The target is a bacterial NlpC/P60 domain-containing protein.

Target sequence: MSFDLYIENAITWAKARVNSPEYAFKCLAFVEDAYEESNNVEIFGGSTAKESADEYNASENAGFPPPGAFVFYDASGTLFNEYKNYGHVGLHIGDGDVVHAWDRIRIDNYLELENLSSAPGWTNPKYIGWAPVERIFAGYRKK

Starting minibinder: MLEFDMFGFRFVVRPLDEEDPEDGLTPYEIRIVDPDGNVYLSTEEIPDPFQVLFQLGAYGSSRALYRLLEKHGIEPVREED

A model of the two together, with the target as the first chain:
């Protein structure tokens, strides 16, 4: 089965929300909803953006992402007395452009995203790599 | 004070005291109400309440949030407590 329509729908959905604060900092929920809401499916990943990066083996794909890929970043900070890499994630929409939930939905170049300033006490995003739609959709369910 | 919803949970992050000038941290109460109405409380010393939203935004599900609370021993508040 080709995922091209699923990718097209997710990208269209995500781009329609640029500049919206609705998903402020809800980076994983945003990209999952881009696929799930636009295609009426349920997809499965880790508990955080970093855990999803690990589950999808994103670090094995450290280069330029294909369209529709999730693109992952390390991002660490302290909460509940634990310093941890919680990660960050966006959706690659082509030409190195990543749509993602920061304080608002932004489009940033996948490497220039590393220049965004995180909250005090957090590290800035550092690019890990990408996960293809075929991996993201492993075990998906139609709603 | 910062308020937001995530996966049917309601979060209210409010300051409990002024910023400590030695480390720049402020004690915050994080009040969490789950979809069933259970209330959880935690106190965190952090430099910016958006740090809570930024971290929790990386989580992808209600199950992940329940696991986070369990991992850190954050249990529902009871009326007698």
């Amino acid at each position: 089965m080709s995922f091209d329509l699923y990718i097209e729908n997710a990208i269209t959905w995500a781009k329609a929300r640029v500049n919206s604060p609705e998903y402020a900092f809800k980076c994983l929920a945003f990209v999952e909803d881009a696929y799930e809401e636009s295609n009426n499916v349920e997809i499965f990943g880790g508990s955080t953006a970093k855990e999803s990066a690990d589950e999808y083996n994103a670090s094995e794909n450290a280069g330029f992402p294909p369209p529709g890929a999730f693109v992952f970043y390390d991002a660490s900070g302290t909460l509940f007395n634990e310093y941890k890499n919680y990660g960050h994630v966006g959706l690659h929409i082509g030409d190195g452009d990543v749509v993602h939930a920061w304080d608002r939905i932004r489009i940033d170049n996948y490497l220039e995203l590393e220049n965004l300033s995180s909250a005090p006490g957090w590290t800035n995003p550092k690019y890990i790599g990408w996960a293809p739609v075929e991996r993201i959709f492993a075990g998906y369910r139609k709603k | 004070m910062l308020e937001f919803d995530m996966f049917g949970f309601r979060f209210v992050v409010r300051p409990l005291d002024e910023e400590d000038p030695e480390d720049g941290l402020t004690p915050y109460e994080i009040r969490i109400v789950d979809p069933d109405g259970n209330v959880y409380l935690s106190t965190e010393e952090i430099p910016d309440p958006f740090q809570v939203l930024f971290q929790l935004g990386a989580y992808g599900s209600s199950r992940a949030l329940y696991r986070l609370l369990e991992k850190h021993g954050i249990e529902p508040v009871r009326e007698e407590d």

All structures and effects described here are computed predictions, and real binding may differ.

The first trial puts histidine in place of the binder's Phe50, glutamate in place of Leu56 and isoleucine in place of Leu68. Introducing them decreases predicted affinity. Neither the start nor this variant docks convincingly, so contacts cannot explain the drop, and the start remains the working design.

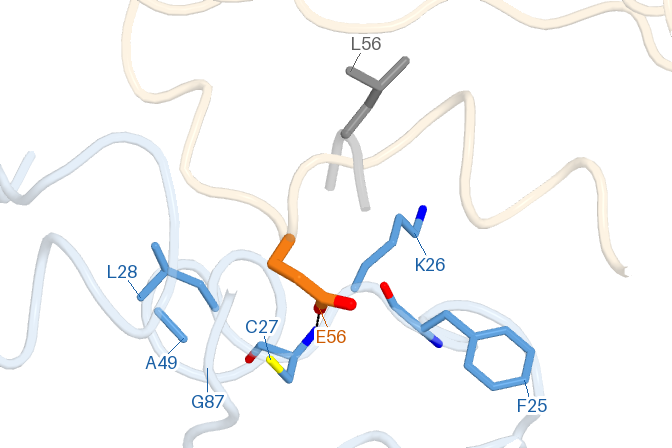
Glutamate in place of Leu56 near target Phe25, Lys26 and Cys27, with the old binder laid onto the new pose; in close-ups, old side chains are gray, new ones orange and target residues blue. Dashes in these pictures mark polar contacts in a single prediction; only those that persist from model to model count as bonds in the text.

Introducing aspartate in place of Glu44, on the binder's fourth strand, is expected to raise binding. A defined pose emerges, in which Asp44 hydrogen-bonds to the backbone of target Phe80 and Asn81 and rests against Phe80. The shorter side chain probably holds its carboxylate at a better distance from that loop. This becomes the working design.

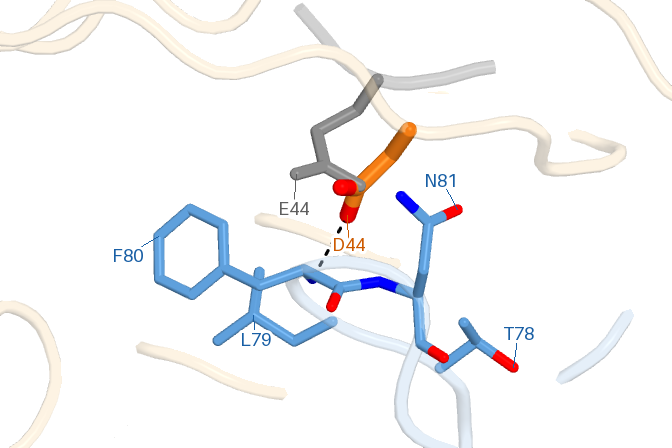
Aspartate in place of Glu44, with target Thr78, Leu79, Phe80 and Asn81.

With isoleucine in place of Asp48, predicted engagement with the target fades sharply. Asp48, in a binder loop, lies against target Pro120, while the variant has no reliable placement. A branched, nonpolar residue may disturb the loop's shape, so the aspartate stays.

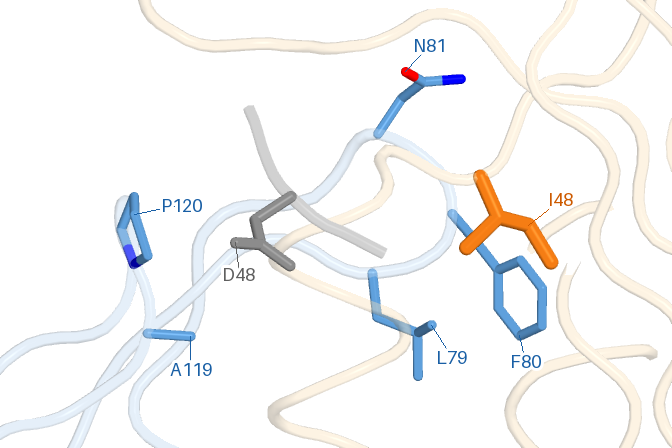
Isoleucine in place of Asp48 near target Ala119 and Pro120, with the variant laid onto the earlier pose.

Introducing serine in place of Phe7 greatly decreases predicted affinity. This binder loop residue covers target Ala29, and with serine the docking becomes uncertain. A small polar side chain presumably cannot supply the same nonpolar surface.

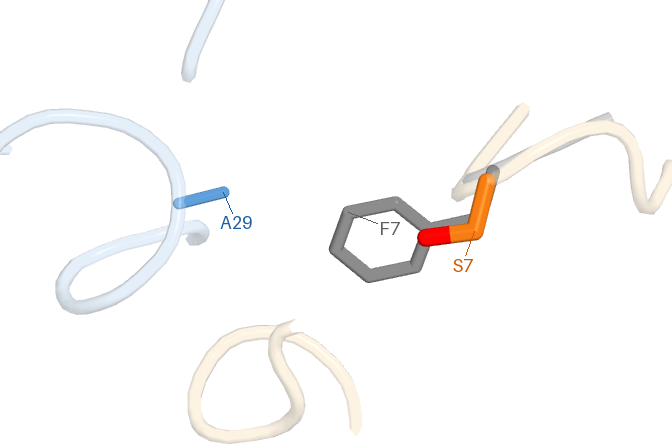
Serine in place of Phe7, with target Ala29.

Introducing aspartate in place of Tyr59 is expected to lower binding steeply. The tyrosine, just past the binder's first helix, nestles against target Thr48 and Tyr86. The variant loses its defined pose, plausibly because a short, charged group replaces a ring at a partly aromatic site.

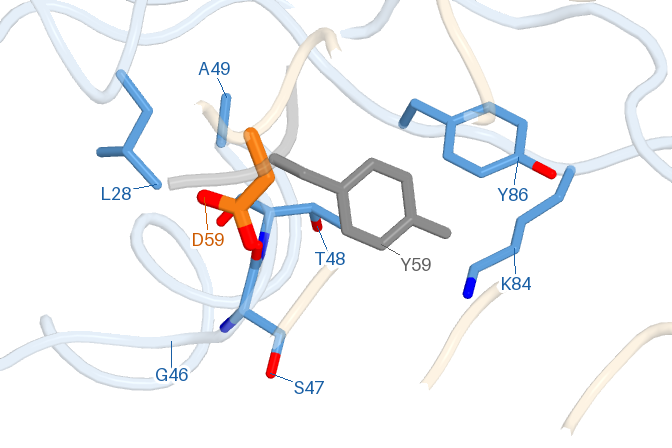
Aspartate in place of Tyr59 near target Thr48, Lys84 and Tyr86, with the variant laid onto the earlier pose.

With arginine in place of Phe7, modelled engagement falls off heavily. The binder's contact with target Ala29 again gives way to an unresolved interface. Since neither serine nor the much longer arginine serves, the position seems to need a nonpolar ring more than reach.

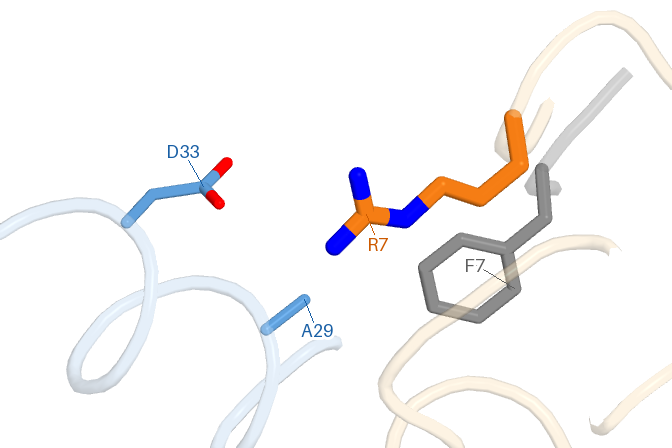
Arginine in place of Phe7, with target Ala29 and Asp33.

Introducing leucine in place of Phe7, arginine in place of Glu45 and leucine in place of Ile46 greatly decreases predicted affinity. In the working design, Phe7 meets target Ala29, the Glu45 backbone hydrogen-bonds to target Asn81, and Ile46 grazes target Thr78. The variant cannot be placed reliably. Losing the ring at position 7 may contribute, but the three effects cannot be separated.

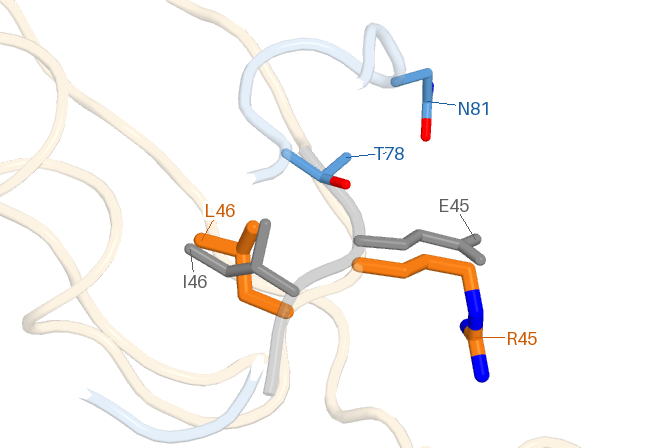
Leucine in place of Ile46 and arginine in place of Glu45, with target Thr78 and Asn81.

Introducing tryptophan in place of Leu56 is predicted to lower binding substantially. From the binder's first helix, the leucine makes a hydrophobic contact with target Leu79. Tryptophan leaves no convincing complex, which suggests too little room for its double ring.

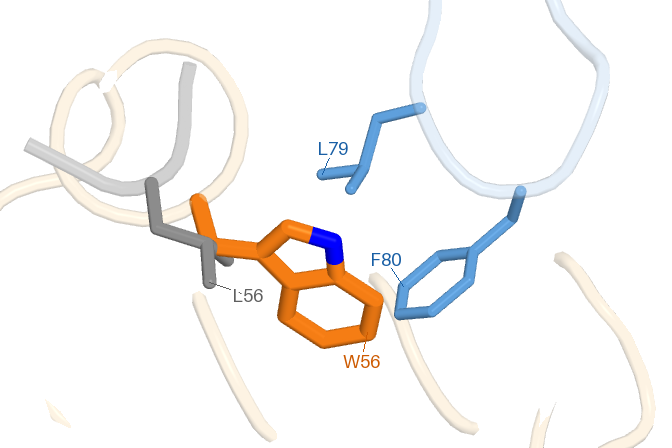
Tryptophan in place of Leu56 near target Leu79 and Phe80, with the variant laid onto the earlier pose.

With asparagine in place of Phe50, leucine in place of Phe54 and arginine in place of Tyr59, engagement is expected to fade drastically. Binder Phe50 only brushes target Ala119, but Phe54 sits among target Phe25, Ser118, Ala119 and Trp122, and Tyr59 meets target Thr48 and Tyr86. The pose dissolves with three rings gone. The latter two look more important, though this trial isolates neither.

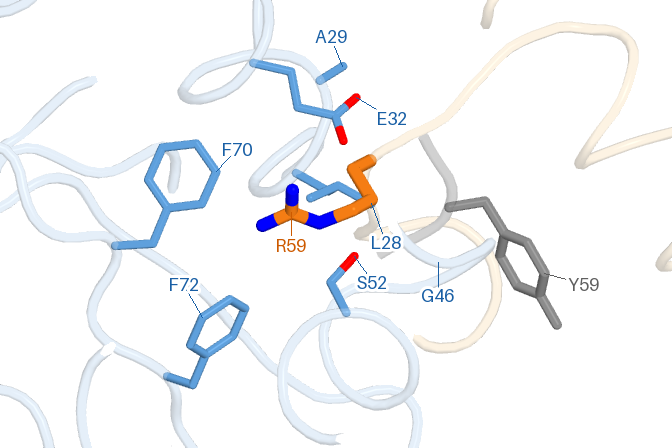
Arginine in place of Tyr59 near target Leu28, Ala29 and Glu32, with the variant laid onto the earlier pose.

Introducing leucine in place of Asp44 sharply decreases predicted affinity. Leucine has a similar shape, but its side chain cannot hydrogen-bond to the backbone of target Phe80 and Asn81, and the docking becomes unreliable. Taken with the original glutamate, this suggests that both polarity and length matter here.

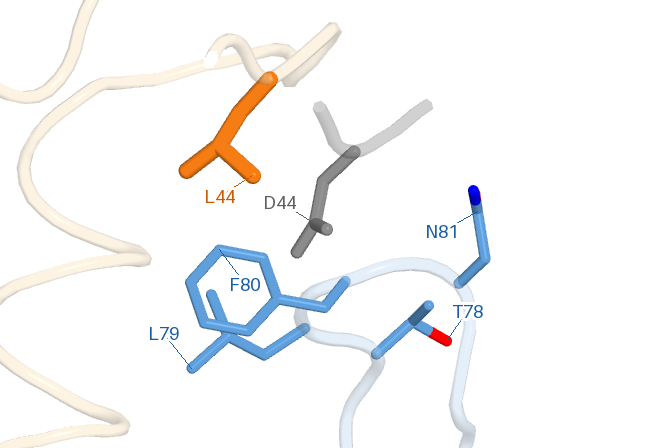
Leucine in place of Asp44, with target Thr78, Leu79, Phe80 and Asn81.

Introducing methionine in place of Asp5, leucine in place of Val52 and tyrosine in place of Gly57 is expected to lower binding severely. Binder Asp5 skims target Lys26, Val52 touches target Leu79, and Gly57 shares a backbone hydrogen bond with target Cys27. No clear pose survives. A ring where the two backbones approach so closely is a plausible cause, though the other mutations may contribute.

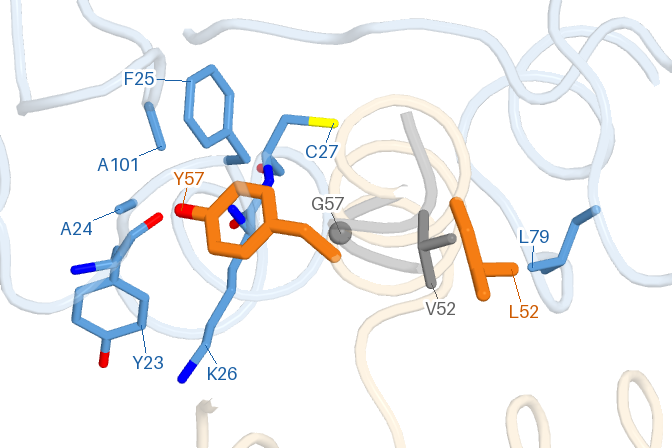
Tyrosine in place of Gly57 and leucine in place of Val52 near target Phe25, Cys27 and Leu79, with the variant laid onto the earlier pose.

With valine in place of Ile74, predicted engagement weakens. The isoleucine reaches from a binder loop to target Phe80, whereas the variant's placement is doubtful. One carbon fewer may loosen the fit around that ring.

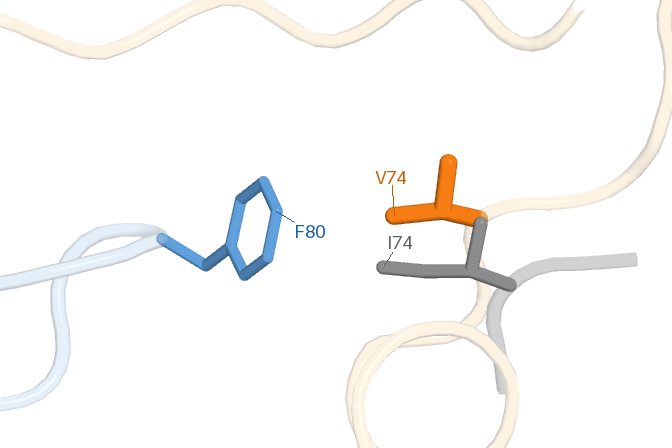
Valine in place of Ile74, with target Phe80.

Introducing tyrosine in place of His72 decreases predicted affinity. The histidine, on the binder's second helix, touches target Phe80 and Glu82 and hydrogen-bonds to the latter. Tyrosine yields no dependable pose, perhaps because its larger, rigid ring cannot serve both neighbors. The working design still differs from the start only by Asp44.

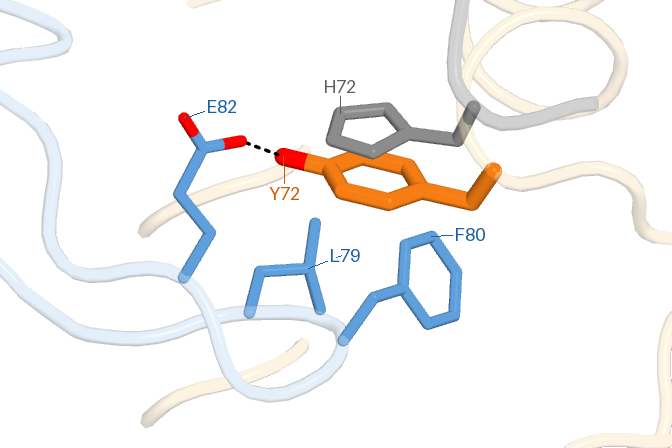
Tyrosine in place of His72, with target Leu79, Phe80 and Glu82.

Introducing phenylalanine in place of Tyr59 is predicted to raise binding greatly. The ring keeps target Thr48 and Tyr86 and gains target Leu79, which binder Val52 no longer touches. Dropping the hydroxyl probably lets it settle into a nonpolar site, consistent with the poor showing of variants charged at this position. Phe59 joins Asp44 in the working design.

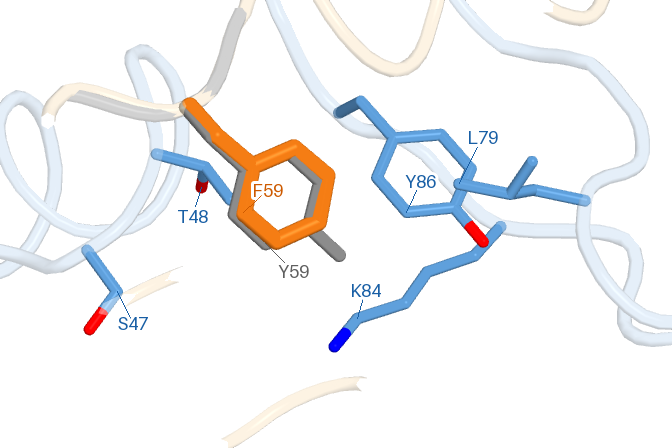
Phenylalanine in place of Tyr59, with target Thr48, Leu79 and Tyr86.

With threonine in place of Ala58, modelled engagement fades sharply. This residue in the binder's first helix keeps its backbone hydrogen bond with target Ala49 and its contact with target Tyr86, and adds target Cys27. Binder Gln51 also gains a hydrogen bond to the backbone of target Pro120, but Phe59 loses target Leu79. The added contacts do not account for the drop; the branched side chain may strain the helix or shift Phe59. Alanine is kept.

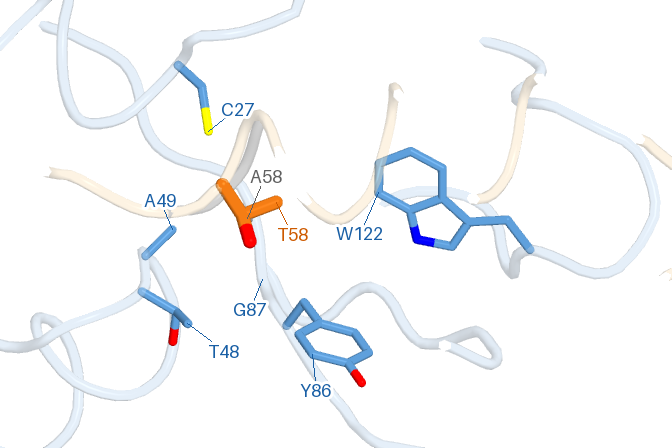
Threonine in place of Ala58, with target Cys27, Ala49 and Tyr86.

Introducing glutamate in place of Gln51, alanine in place of Gln55 and lysine in place of His72 greatly increases predicted affinity. In the binder's first helix, Gln51 touches target Thr78 and Gly121 and hydrogen-bonds to the Gly121 backbone. Glu51 instead bonds to the Thr78 backbone, lies along target Pro120, Gly121 and Trp122, and hydrogen-bonds to Trp122 through both backbone and side chain. Ala55 keeps target Leu79 and Tyr86 and trades Gly77 for Trp122, perhaps letting the helix sit closer.

Binder Lys72 stays against target Phe80 and replaces the histidine's hydrogen bond to target Glu82 with a salt bridge, while binder Lys71 loses its own bridge to that residue. Binder Phe7 also gains target Lys26. No single mutation can take the credit, and all three are carried forward.

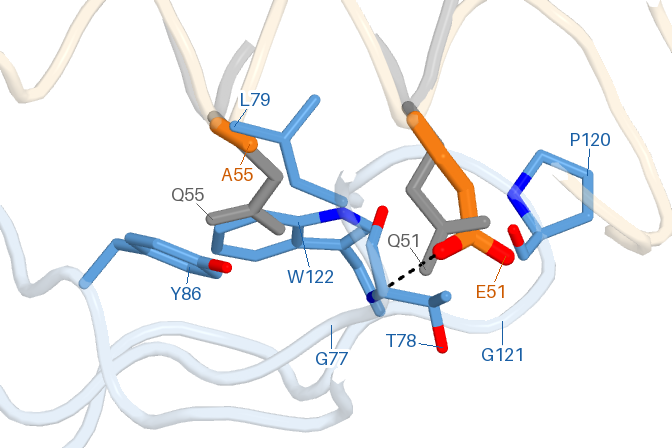
Glutamate in place of Gln51 and alanine in place of Gln55, with target Thr78, Leu79, Tyr86 and Trp122.

The best design overall carries Asp44, Glu51, Ala55, Phe59 and Lys72. It has a confidently modelled interface and is predicted to bind far better than the start.

Final sequence: MLEFDMFGFRFVVRPLDEEDPEDGLTPYEIRIVDPDGNVYLSTDEIPDPFEVLFALGAFGSSRALYRLLEKKGIEPVREED

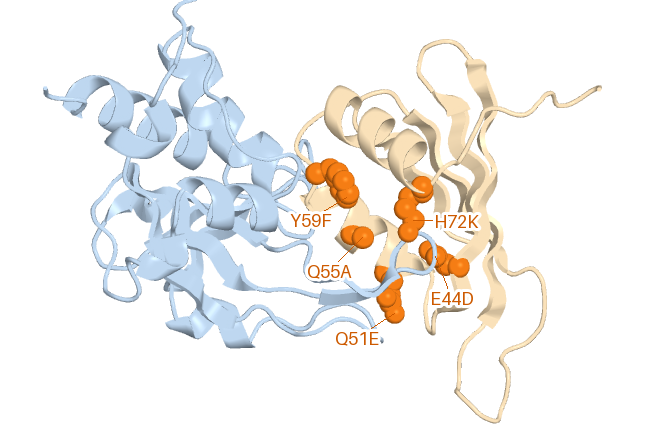
The final complex, with the target pale blue, the binder pale orange and side chains that differ from the start as orange spheres.

The predictions favor a binder that grips the target's loop around Phe80. That means a short aspartate at binder position 44 for the backbone of target Phe80 and Asn81, and hydrophobic side chains around the Phe80 ring, supplied here by Ile30, Ile32, Leu68, Leu69 and Ile74. They also favor phenylalanine at binder position 59 among target Thr48, Leu79 and Tyr86, leucine at 56 against target Leu79, and phenylalanine at 7 over target Ala29. Binder Phe54 reaches target Phe25, Trp102 and Trp122, though it is never tested alone.

Small residues appear to suit binder positions 57 and 58, whose backbones bond to target Cys27 and Ala49. Binder Glu51 and Ala55 near target Trp122, with Lys72 facing target Glu82, are supported as a set. The predictions argue against charge at 59, losing the ring at 7, extra bulk at 56 or 58, nonpolar replacements for the aspartates at 44 and 48, tyrosine at 72 and a shorter side chain at 74.